Client: My target is a bacterial DUF427 domain-containing protein: MSKSPGHQKWPDHQVREEPLRQPMEVEVEGMVVASSADVIKVVEDKSPVRYYFPRTDVRTDKLKRSQTTTECPFKGTASYYSLNVGERQLDDAIWSYEDPYDEHQALKGRMAFYDEKFPEIHVRPKS

My starting antibody Fv is: VH: QITLKESGPTLVKPTQTLTLTCTFSGFSLSENDVDVSWIRQPPGKALEWLALIWFDDYTANNPSLKSRLTVTKDTSKNQVVLTMTNMDPVDTATYYCARIKTNSRFDYWGQGTLVTVSS VL: DIQMTQSPSSLSTSVGDRVTITCRASQGVHGALAWYQQKPGKAPKLLIYEATSLQSGVASRFSGSGSGTDFTFTISSLQPEDVATYFCQQAFKVPFTFGQGTKLEIK

The predicted pose of the binder on its target:
């Protein structure tokens, strides 16, 4: 397993993947848009905690692919999706690493929600 | 007027590989974000969802069929293709392709094609 | 997988009667539920989506209600052309799953 470019340059930067057994859901404006017992929690230095849902557990019918991409030196290229709920469109509210670096292959195709940017998005344990 | 049409063999022998093609008319796969599913119905029985290809070409198969299923999309031909390996008489069914619209509803269905698996 | 259980499996009633069919999901699907009509030899036709929303071009005698795990489909006044099999589908997550269907007949 080769180290990512970011890890080669900053070897002390931690990106920890923690598979959760706790069922999780994502709710936006009263609508549950994701529900899974197979979520990966990612704790990364200098970043908010992120929850990566399997795509099969997300209401992908609420998504529109964006042309926006960003580069993470540790995880790879993120593709972005806008989320449509009711009358709201939350632009670039979801990202996914479709081809992550070797160190983070467990995140491949999973979706994370930008709840830091969009207070309407609630990522929480399912009761 | 959007239509979907399934094409492929109507008779397949056990162990053979089935290939079915769904062709869209009145709608361009290359210019639209479209999710497409394959669904089958054995004679007189309930519908069973088989597979899905999302607008970004990601796919999912019904786990009850393991890795027997492959779905691909050819936007230049306006087609979605299902391949199903190791056919068995229990796979005899009418096979449909269907478009998934907002709210994960199947709003356009092909007419269906009956595939009989028999020695 | 989310199992969908319909009741009744068949129903025979008269023109003009109110018809009620129920669908129960094995786990919460919130409002992500669709109802379909299928006539013999034909592809399914979508009637109701998101549990309560009427698909364009569908007669107003058809309606849906419910949320979470328990859903109801209603025909307010049965017409002769409504003879068909009706089934629900959860649209919440893959694998999408269908109810076994309710065959509706006229006495």
């Amino acid at each position: 397993m080769s180290k990512s470019p970011g890890h080669q340059k900053w070897p002390d930067h931690q990106v920890r993947e923690e598979p959760l057994r706790q069922p999780m859901e994502v709710e936006v404006e009263g609508m549950v848009v994701a529900s899974s017992a197979d979520v990966i929690k990612v704790v990364e230095d200098k970043s908010p905690v992120r929850y990566y849902f399997p795509r099969t557990d997300v209401r992908t019918d609420k998504l529109k692919r964006s042309q926006t991409t960003t580069e993470c030196p540790f995880k790879g290229t993120a593709s972005y999706y806008s989320l449509n709920v009711g009358e709201r469109q939350l632009d670039d509210a979801i990202w996914s690493y479709e081809d992550p670096y070797d160190e983070h292959q467990a995140l491949k195709g999973r979706m994370a929600f930008y709840d830091e940017k969009f207070p309407e998005i609630h990522v929480r344990p399912k009761s | 007027q959007i239509t979907l049409k399934e094409s492929g063999p109507t008779l397949v022998k056990p162990t053979q590989t089935l290939t079915l093609t769904c062709t869209f008319s009145g709608f361009s796969l290359s210019e639209n974000d479209v999710d497409v599913s394959w669904i089958r119905q054995p004679p007189g029985k309930a519908l069973e969802w088989l597979a899905l290809i999302w607008f970004d070409d990601y796919t999912a198969n019904n786990p009850s069929l393991k890795s027997r299923l492959t779905v691909t999309k050819d936007t230049s031909k306006n087609q979605v293709v299902l391949t199903m390996t190791n056919m068995d008489p229990v796979d005899t069914a009418t096979y449909y392709c269907a478009r998934i619209k907002t709210n994960s509803r199947f709003d356009y269905w092909g007419q269906g094609t009956l595939v009989t698996v028999s020695s | 997988d989310i199992q969908m259980t319909q009741s009744p499996s068949s129903l025979s009633t008269s023109v003009g009667d109110r018809v009620t069919i129920t669908c129960r999901a094995s786990q919460g699907v919130h409002g992500a539920l669709a109802w379909y009509q299928q006539k013999p030899g034909k592809a399914p036709k979508l009637l109701i989506y998101e549990a309560t929303s009427l698909q364009s071009g569908v007669a107003s005698r058809f309606s849906g209600s419910g949320s979470g795990t328990d859903f109801t489909f209603t025909i307010s006044s049965l017409q002769p052309e409504d003879v068909a099999t009706y089934f629900c589908q959860q649209a919440f997550k893959v694998p999408f799953t269908f109810g076994q269907g309710t065959k509706l007949e006229i006495k």

How does it sit on the target?

Consultant: The structures and outcomes I describe are all computed, with no experimental testing behind them. Numbering is sequential along each chain.

Heavy-chain W54, F55, D56 and Y58, in CDR-H2, cover a patch around target R55, T60, R65 and Y81, while CDR-H3 hydrogen-bonds to target D61 and K62. Light-chain F92, K93 and V94, in CDR-L3, lie across target V32, S35, T56 and R59, and light-chain E50 forms a salt bridge with that arginine.

Client: The first round is heavy-chain D56->P. The aspartate forms a salt bridge with target R55 and a hydrogen bond with Y81, but sits near the like-charged E98. Is that a gain, a loss or neutral for binding?

Consultant: A predicted loss, so the start remains the working design. The variant has no reliable pose. Proline can supply neither bond and also restricts the backbone, which probably outweighs any relief of charge repulsion.

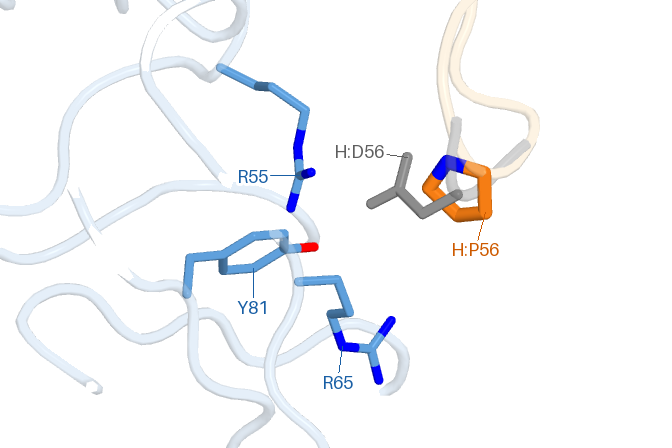
Heavy-chain D56->P is shown with the old side chain in gray, the new one in orange, and target R55, R65 and Y81 in blue. Here and below, any dashes link polar atoms that lie close in one sampled model; the text goes by what most predictions agree on, which may be fewer bonds.

Client: Heavy-chain W54 rests against target R55 and T60 and hydrogen-bonds to the threonine. Would W54->L bind weaker than the working design, or stronger?

Consultant: Weaker, the prediction says, and its placement is uncertain. Leucine is hydrophobic too, but the site seems to need tryptophan's broad ring, its hydrogen-bond donor, or both.

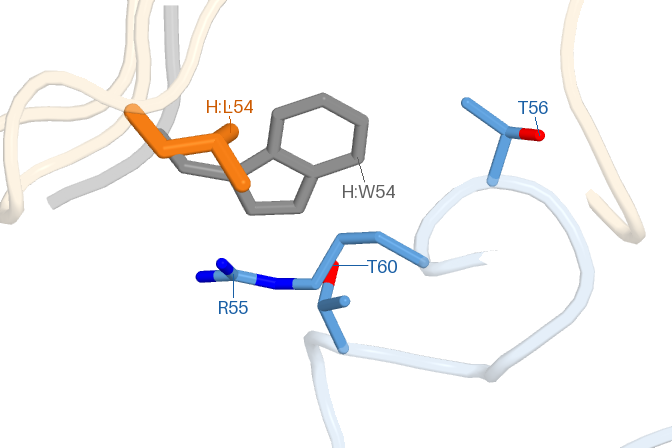
Heavy-chain W54->L is shown with target R55, T56 and T60.

Client: Light-chain F92 lies against target V32, S35 and R59. How would you characterise F92->S?

Consultant: Binding is predicted to be impaired, and no dependable pose emerges. Serine is probably too small and polar to cover the valine and the hydrocarbon stretch of the arginine as a phenyl ring does.

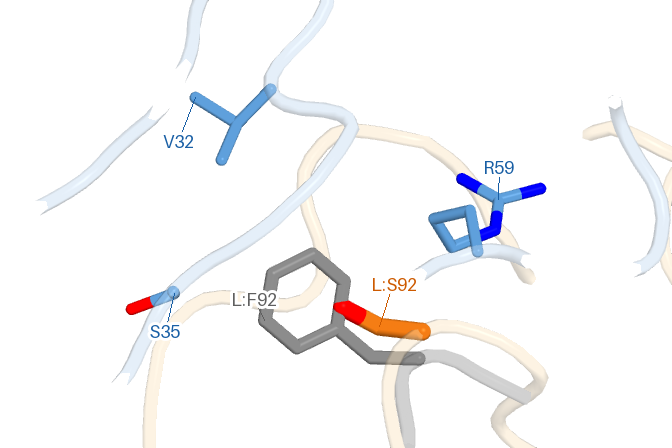
Light-chain F92->S is shown with target V32, S35 and R59.

Client: Heavy-chain R105, in CDR-H3, has no consistent contact with the target. Would you label R105->Y a gain, a loss or neutral?

Consultant: A large predicted gain, and this becomes the working design. The tyrosine hydrogen-bonds to target R59. Heavy-chain N32 and N103 now make backbone-to-backbone bonds with target R65 and D61, respectively, and heavy-chain D33 meets target K64, although heavy-chain S104 lets go of D61. Replacing a positive charge near R59 with a neutral bonding partner may let the loops settle better.

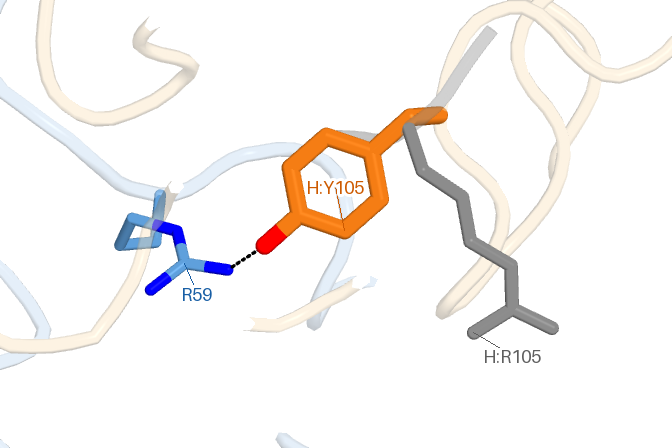
Heavy-chain R105->Y is shown with target R59.

Client: Light-chain K93 hydrogen-bonds to the backbone of target S35 and lies along S35 and D57. Would K93->N bind weaker or stronger?

Consultant: Much weaker, by prediction. Asparagine only grazes target T56 and D57, and heavy-chain contacts with target K62, K64 and R65 are lost too. Lysine's reach, and perhaps its charge beside D57, seems to steady the wider interface.

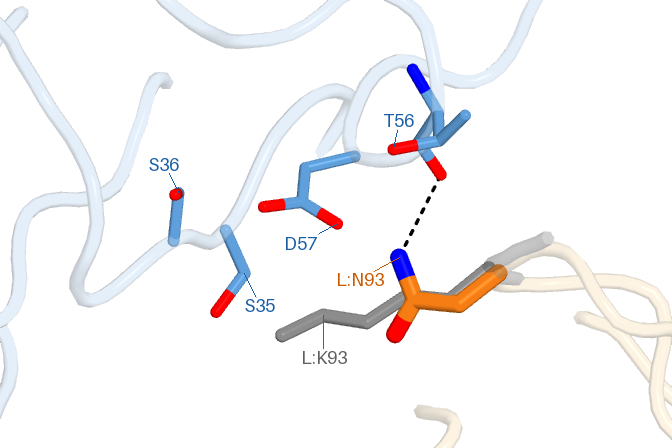
Light-chain K93->N is shown with target S35, S36, T56 and D57.

Client: Heavy-chain N32, in CDR-H1, touches target K64 and R65, bonding to the R65 backbone through both its own backbone and its side chain. Characterise the outcome of N32->S.

Consultant: Severely impaired binding is expected, with no trustworthy pose. The shorter serine probably cannot reproduce the amide's hydrogen bond, which may also support the backbone pairing.

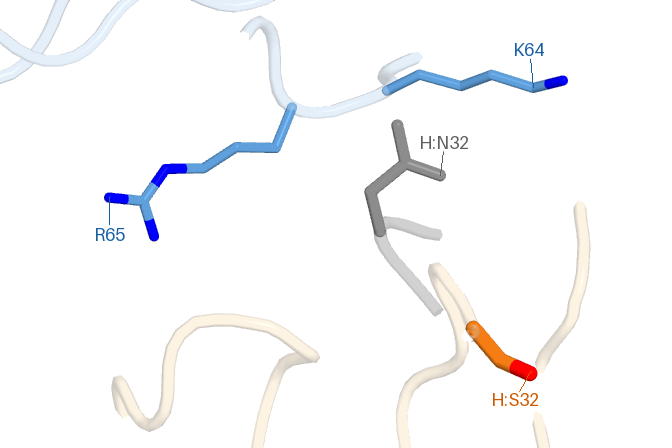
Heavy-chain N32->S is laid onto the earlier design's pose, beside target K64 and R65.

Client: Heavy-chain D35, also in CDR-H1, only brushes target T60. Is D35->E a gain, a loss or neutral?

Consultant: A predicted loss. The longer glutamate hydrogen-bonds to T60, and heavy-chain W54 adds packing against target L63, Y81 and M111, so the contacts do not explain the result. The aspartate stays.

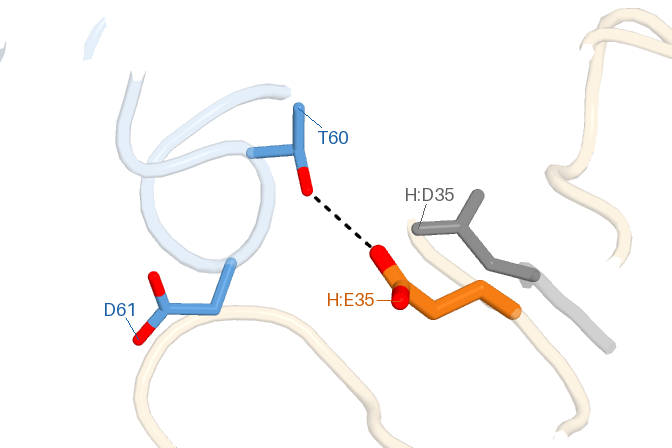
Heavy-chain D35->E is shown with target T60 and D61.

Client: Light-chain V94 sits against target T56, and their backbones share a hydrogen bond. Would V94->Q bind weaker or stronger?

Consultant: Far weaker in the model, which cannot place the variant with confidence. Valine's compact, branched side chain favors an extended backbone and may hold it ready for that bond better than flexible glutamine does.

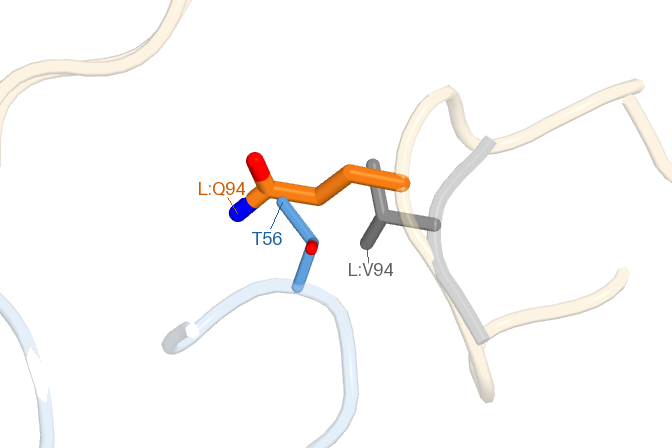
Light-chain V94->Q is shown with target T56.

Client: Heavy-chain N103, in CDR-H3, pairs its backbone with that of target D61 and hydrogen-bonds to K62. How would you characterise N103->V?

Consultant: Predicted binding is greatly impaired, and the pose is unresolved. Valine's side chain cannot hydrogen-bond, so the likely cost is losing a small polar group that fits beside the lysine.

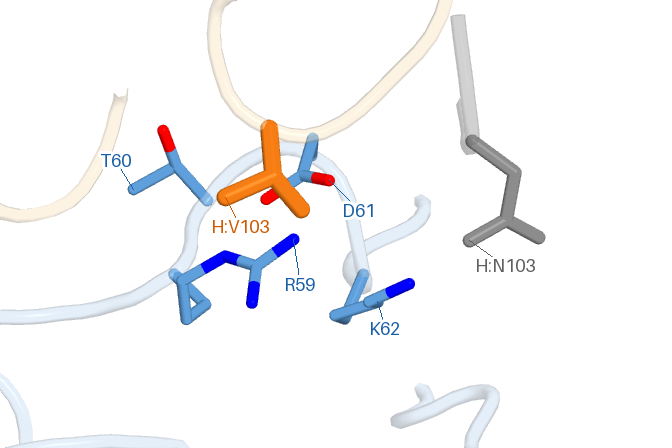
Heavy-chain N103->V is laid onto the earlier design's pose, beside target R59, T60, D61 and K62.

Client: Light-chain A32, in CDR-L1, is in contact with target R59. Label A32->W as gain, loss or neutral.

Consultant: A large computed loss, without a reliable pose. R59 already has several antibody side chains around it, and there is probably no room for tryptophan where a methyl group fits.

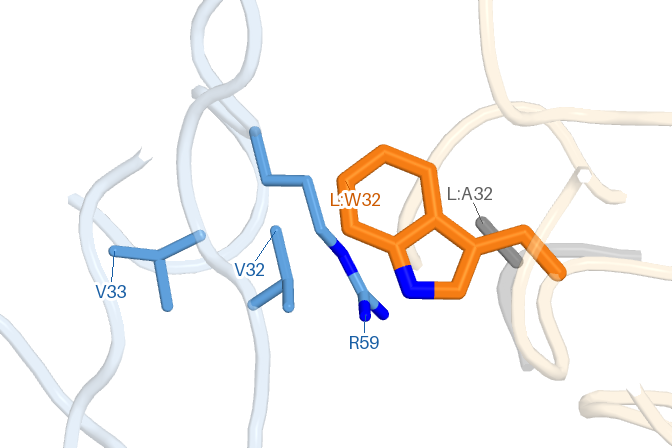
Light-chain A32->W is shown with target V32, V33 and R59.

Client: Light-chain F96, in CDR-L3, makes no lasting contact with the target. Would F96->Y bind weaker or stronger?

Consultant: Stronger, as modelled, so the substitution joins heavy-chain Y105 in the working design. The tyrosine only skims target T60. Elsewhere, heavy-chain Y58 bonds to the backbone of target E98, heavy-chain T102 meets target K62, and light-chain K93 forms a salt bridge with target D57. The added hydroxyl may act indirectly, by adjusting how the loops sit.

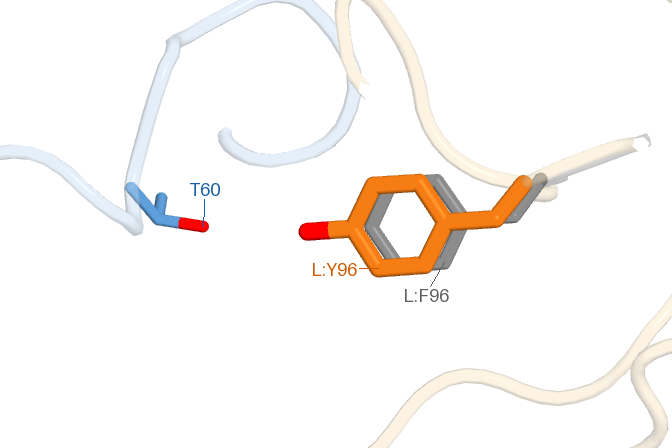
Light-chain F96->Y is shown with target T60.

Client: Heavy-chain Y58 now has that bond to the E98 backbone, and lies against target R55, E98 and G109. Characterise the outcome of Y58->N.

Consultant: Improved binding is predicted, and the substitution is carried forward. Asparagine still touches R55 and hydrogen-bonds to E98, giving up G109. A compact amide may suit the space between these charged residues better than a bulky ring.

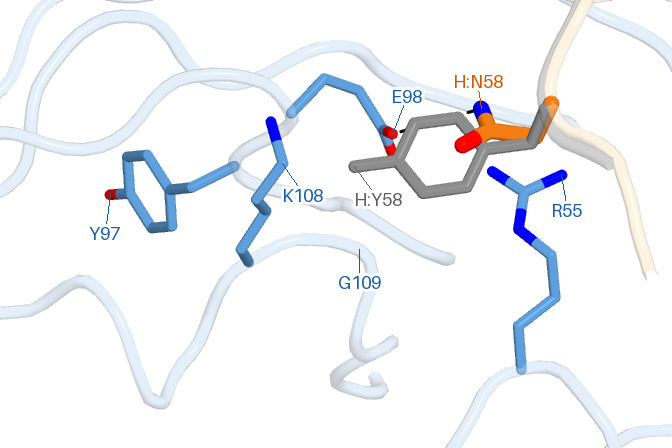
Heavy-chain Y58->N is shown with target R55, Y97, E98, K108 and G109.

Client: Heavy-chain I100, in CDR-H3, has just a glancing contact with target D61. Is I100->V a gain, a loss or neutral?

Consultant: A large predicted loss. Valine makes no consistent target contact, and heavy-chain N32 loses its hydrogen bonds and packing with target R65. Isoleucine's extra carbon may brace the neighboring loop from within the antibody.

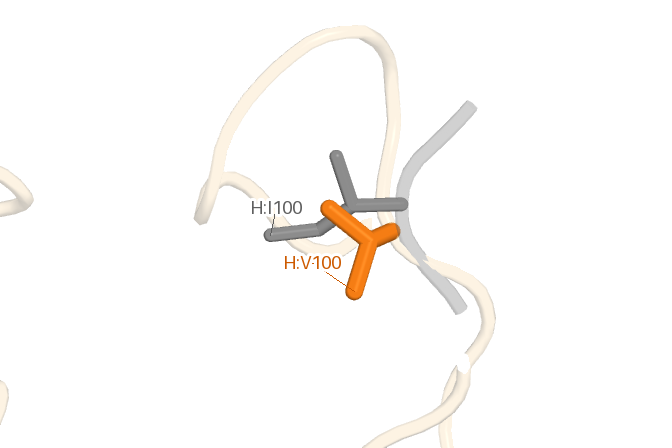
Heavy-chain I100->V is shown with the old binder laid onto the new pose and no target residue near enough to draw.

Client: Back at heavy-chain N103, with its backbone bond to target D61 and hydrogen bond to K62, would N103->Y bind weaker or stronger?

Consultant: It is expected to bind much more weakly. Tyrosine hardly meets either residue. Heavy-chain T102 loses its packing with target K62 and K64, and light-chain A91 loses its backbone bond to target R59, although heavy-chain N32 picks up contact with K64. Taken with the valine variant, this suggests that the position needs asparagine's size and bonding geometry together.

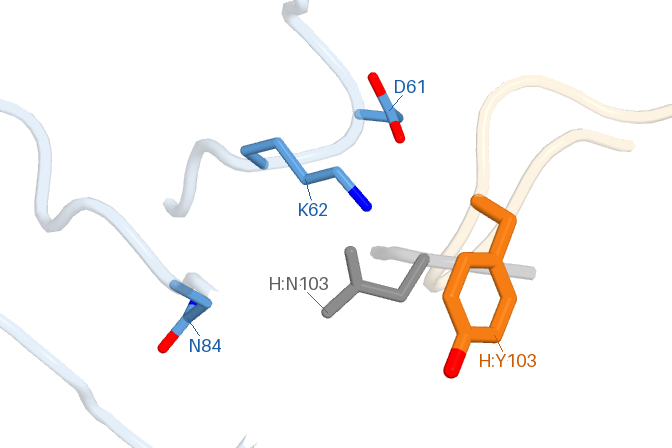
Heavy-chain N103->Y is shown with target D61, K62 and N84.

Client: Which design ranks best overall?

Consultant: The one combining heavy-chain R105->Y, light-chain F96->Y and heavy-chain Y58->N. It is predicted to bind far better than the start, with a confidently modelled interface.

Its sequence is: VH: QITLKESGPTLVKPTQTLTLTCTFSGFSLSENDVDVSWIRQPPGKALEWLALIWFDDNTANNPSLKSRLTVTKDTSKNQVVLTMTNMDPVDTATYYCARIKTNSYFDYWGQGTLVTVSS VL: DIQMTQSPSSLSTSVGDRVTITCRASQGVHGALAWYQQKPGKAPKLLIYEATSLQSGVASRFSGSGSGTDFTFTISSLQPEDVATYFCQQAFKVPYTFGQGTKLEIK

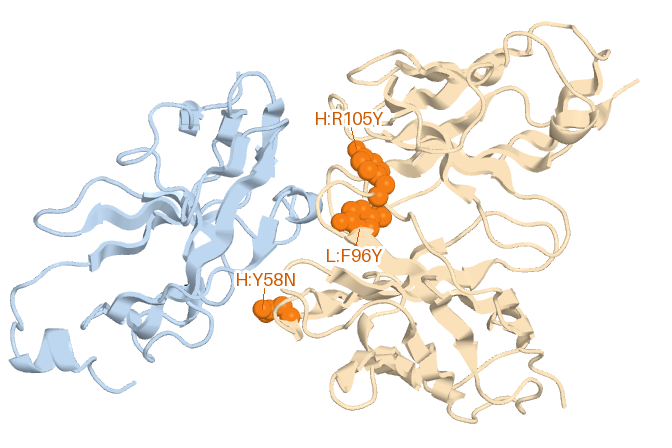
The whole final complex is shown with the target in pale blue, the binder in pale orange, and the side chains that differ from the start as orange spheres.

Client: So what does this target want from a binder?

Consultant: The predictions favor a binder that follows the target's charged stretch from R55 to R65 with well-placed hydrogen bonds and aromatic packing. Around target R55 and T60, they favor a broad ring at heavy-chain W54, a carboxylate at heavy-chain D56 and a compact amide at heavy-chain N58. Around target R59, they favor tyrosine over arginine at heavy-chain 105, an aromatic ring at light-chain F92 and a small side chain at light-chain A32.

Backbone pairing with target R65, D61 and T56 is best served, among the residues tried, by heavy-chain N32, heavy-chain N103 and light-chain V94, respectively. The long, positive light-chain K93 suits target S35 and D57. Heavy-chain I100 and light-chain Y96 are also preferred, probably as supports, since they scarcely reach the target.

The predictions argue against trimming the packing and supporting side chains, crowding target R59, or replacing the residues whose backbones pair with the target. They also disfavor lengthening heavy-chain D35 to glutamate, where added contacts come with weaker computed binding.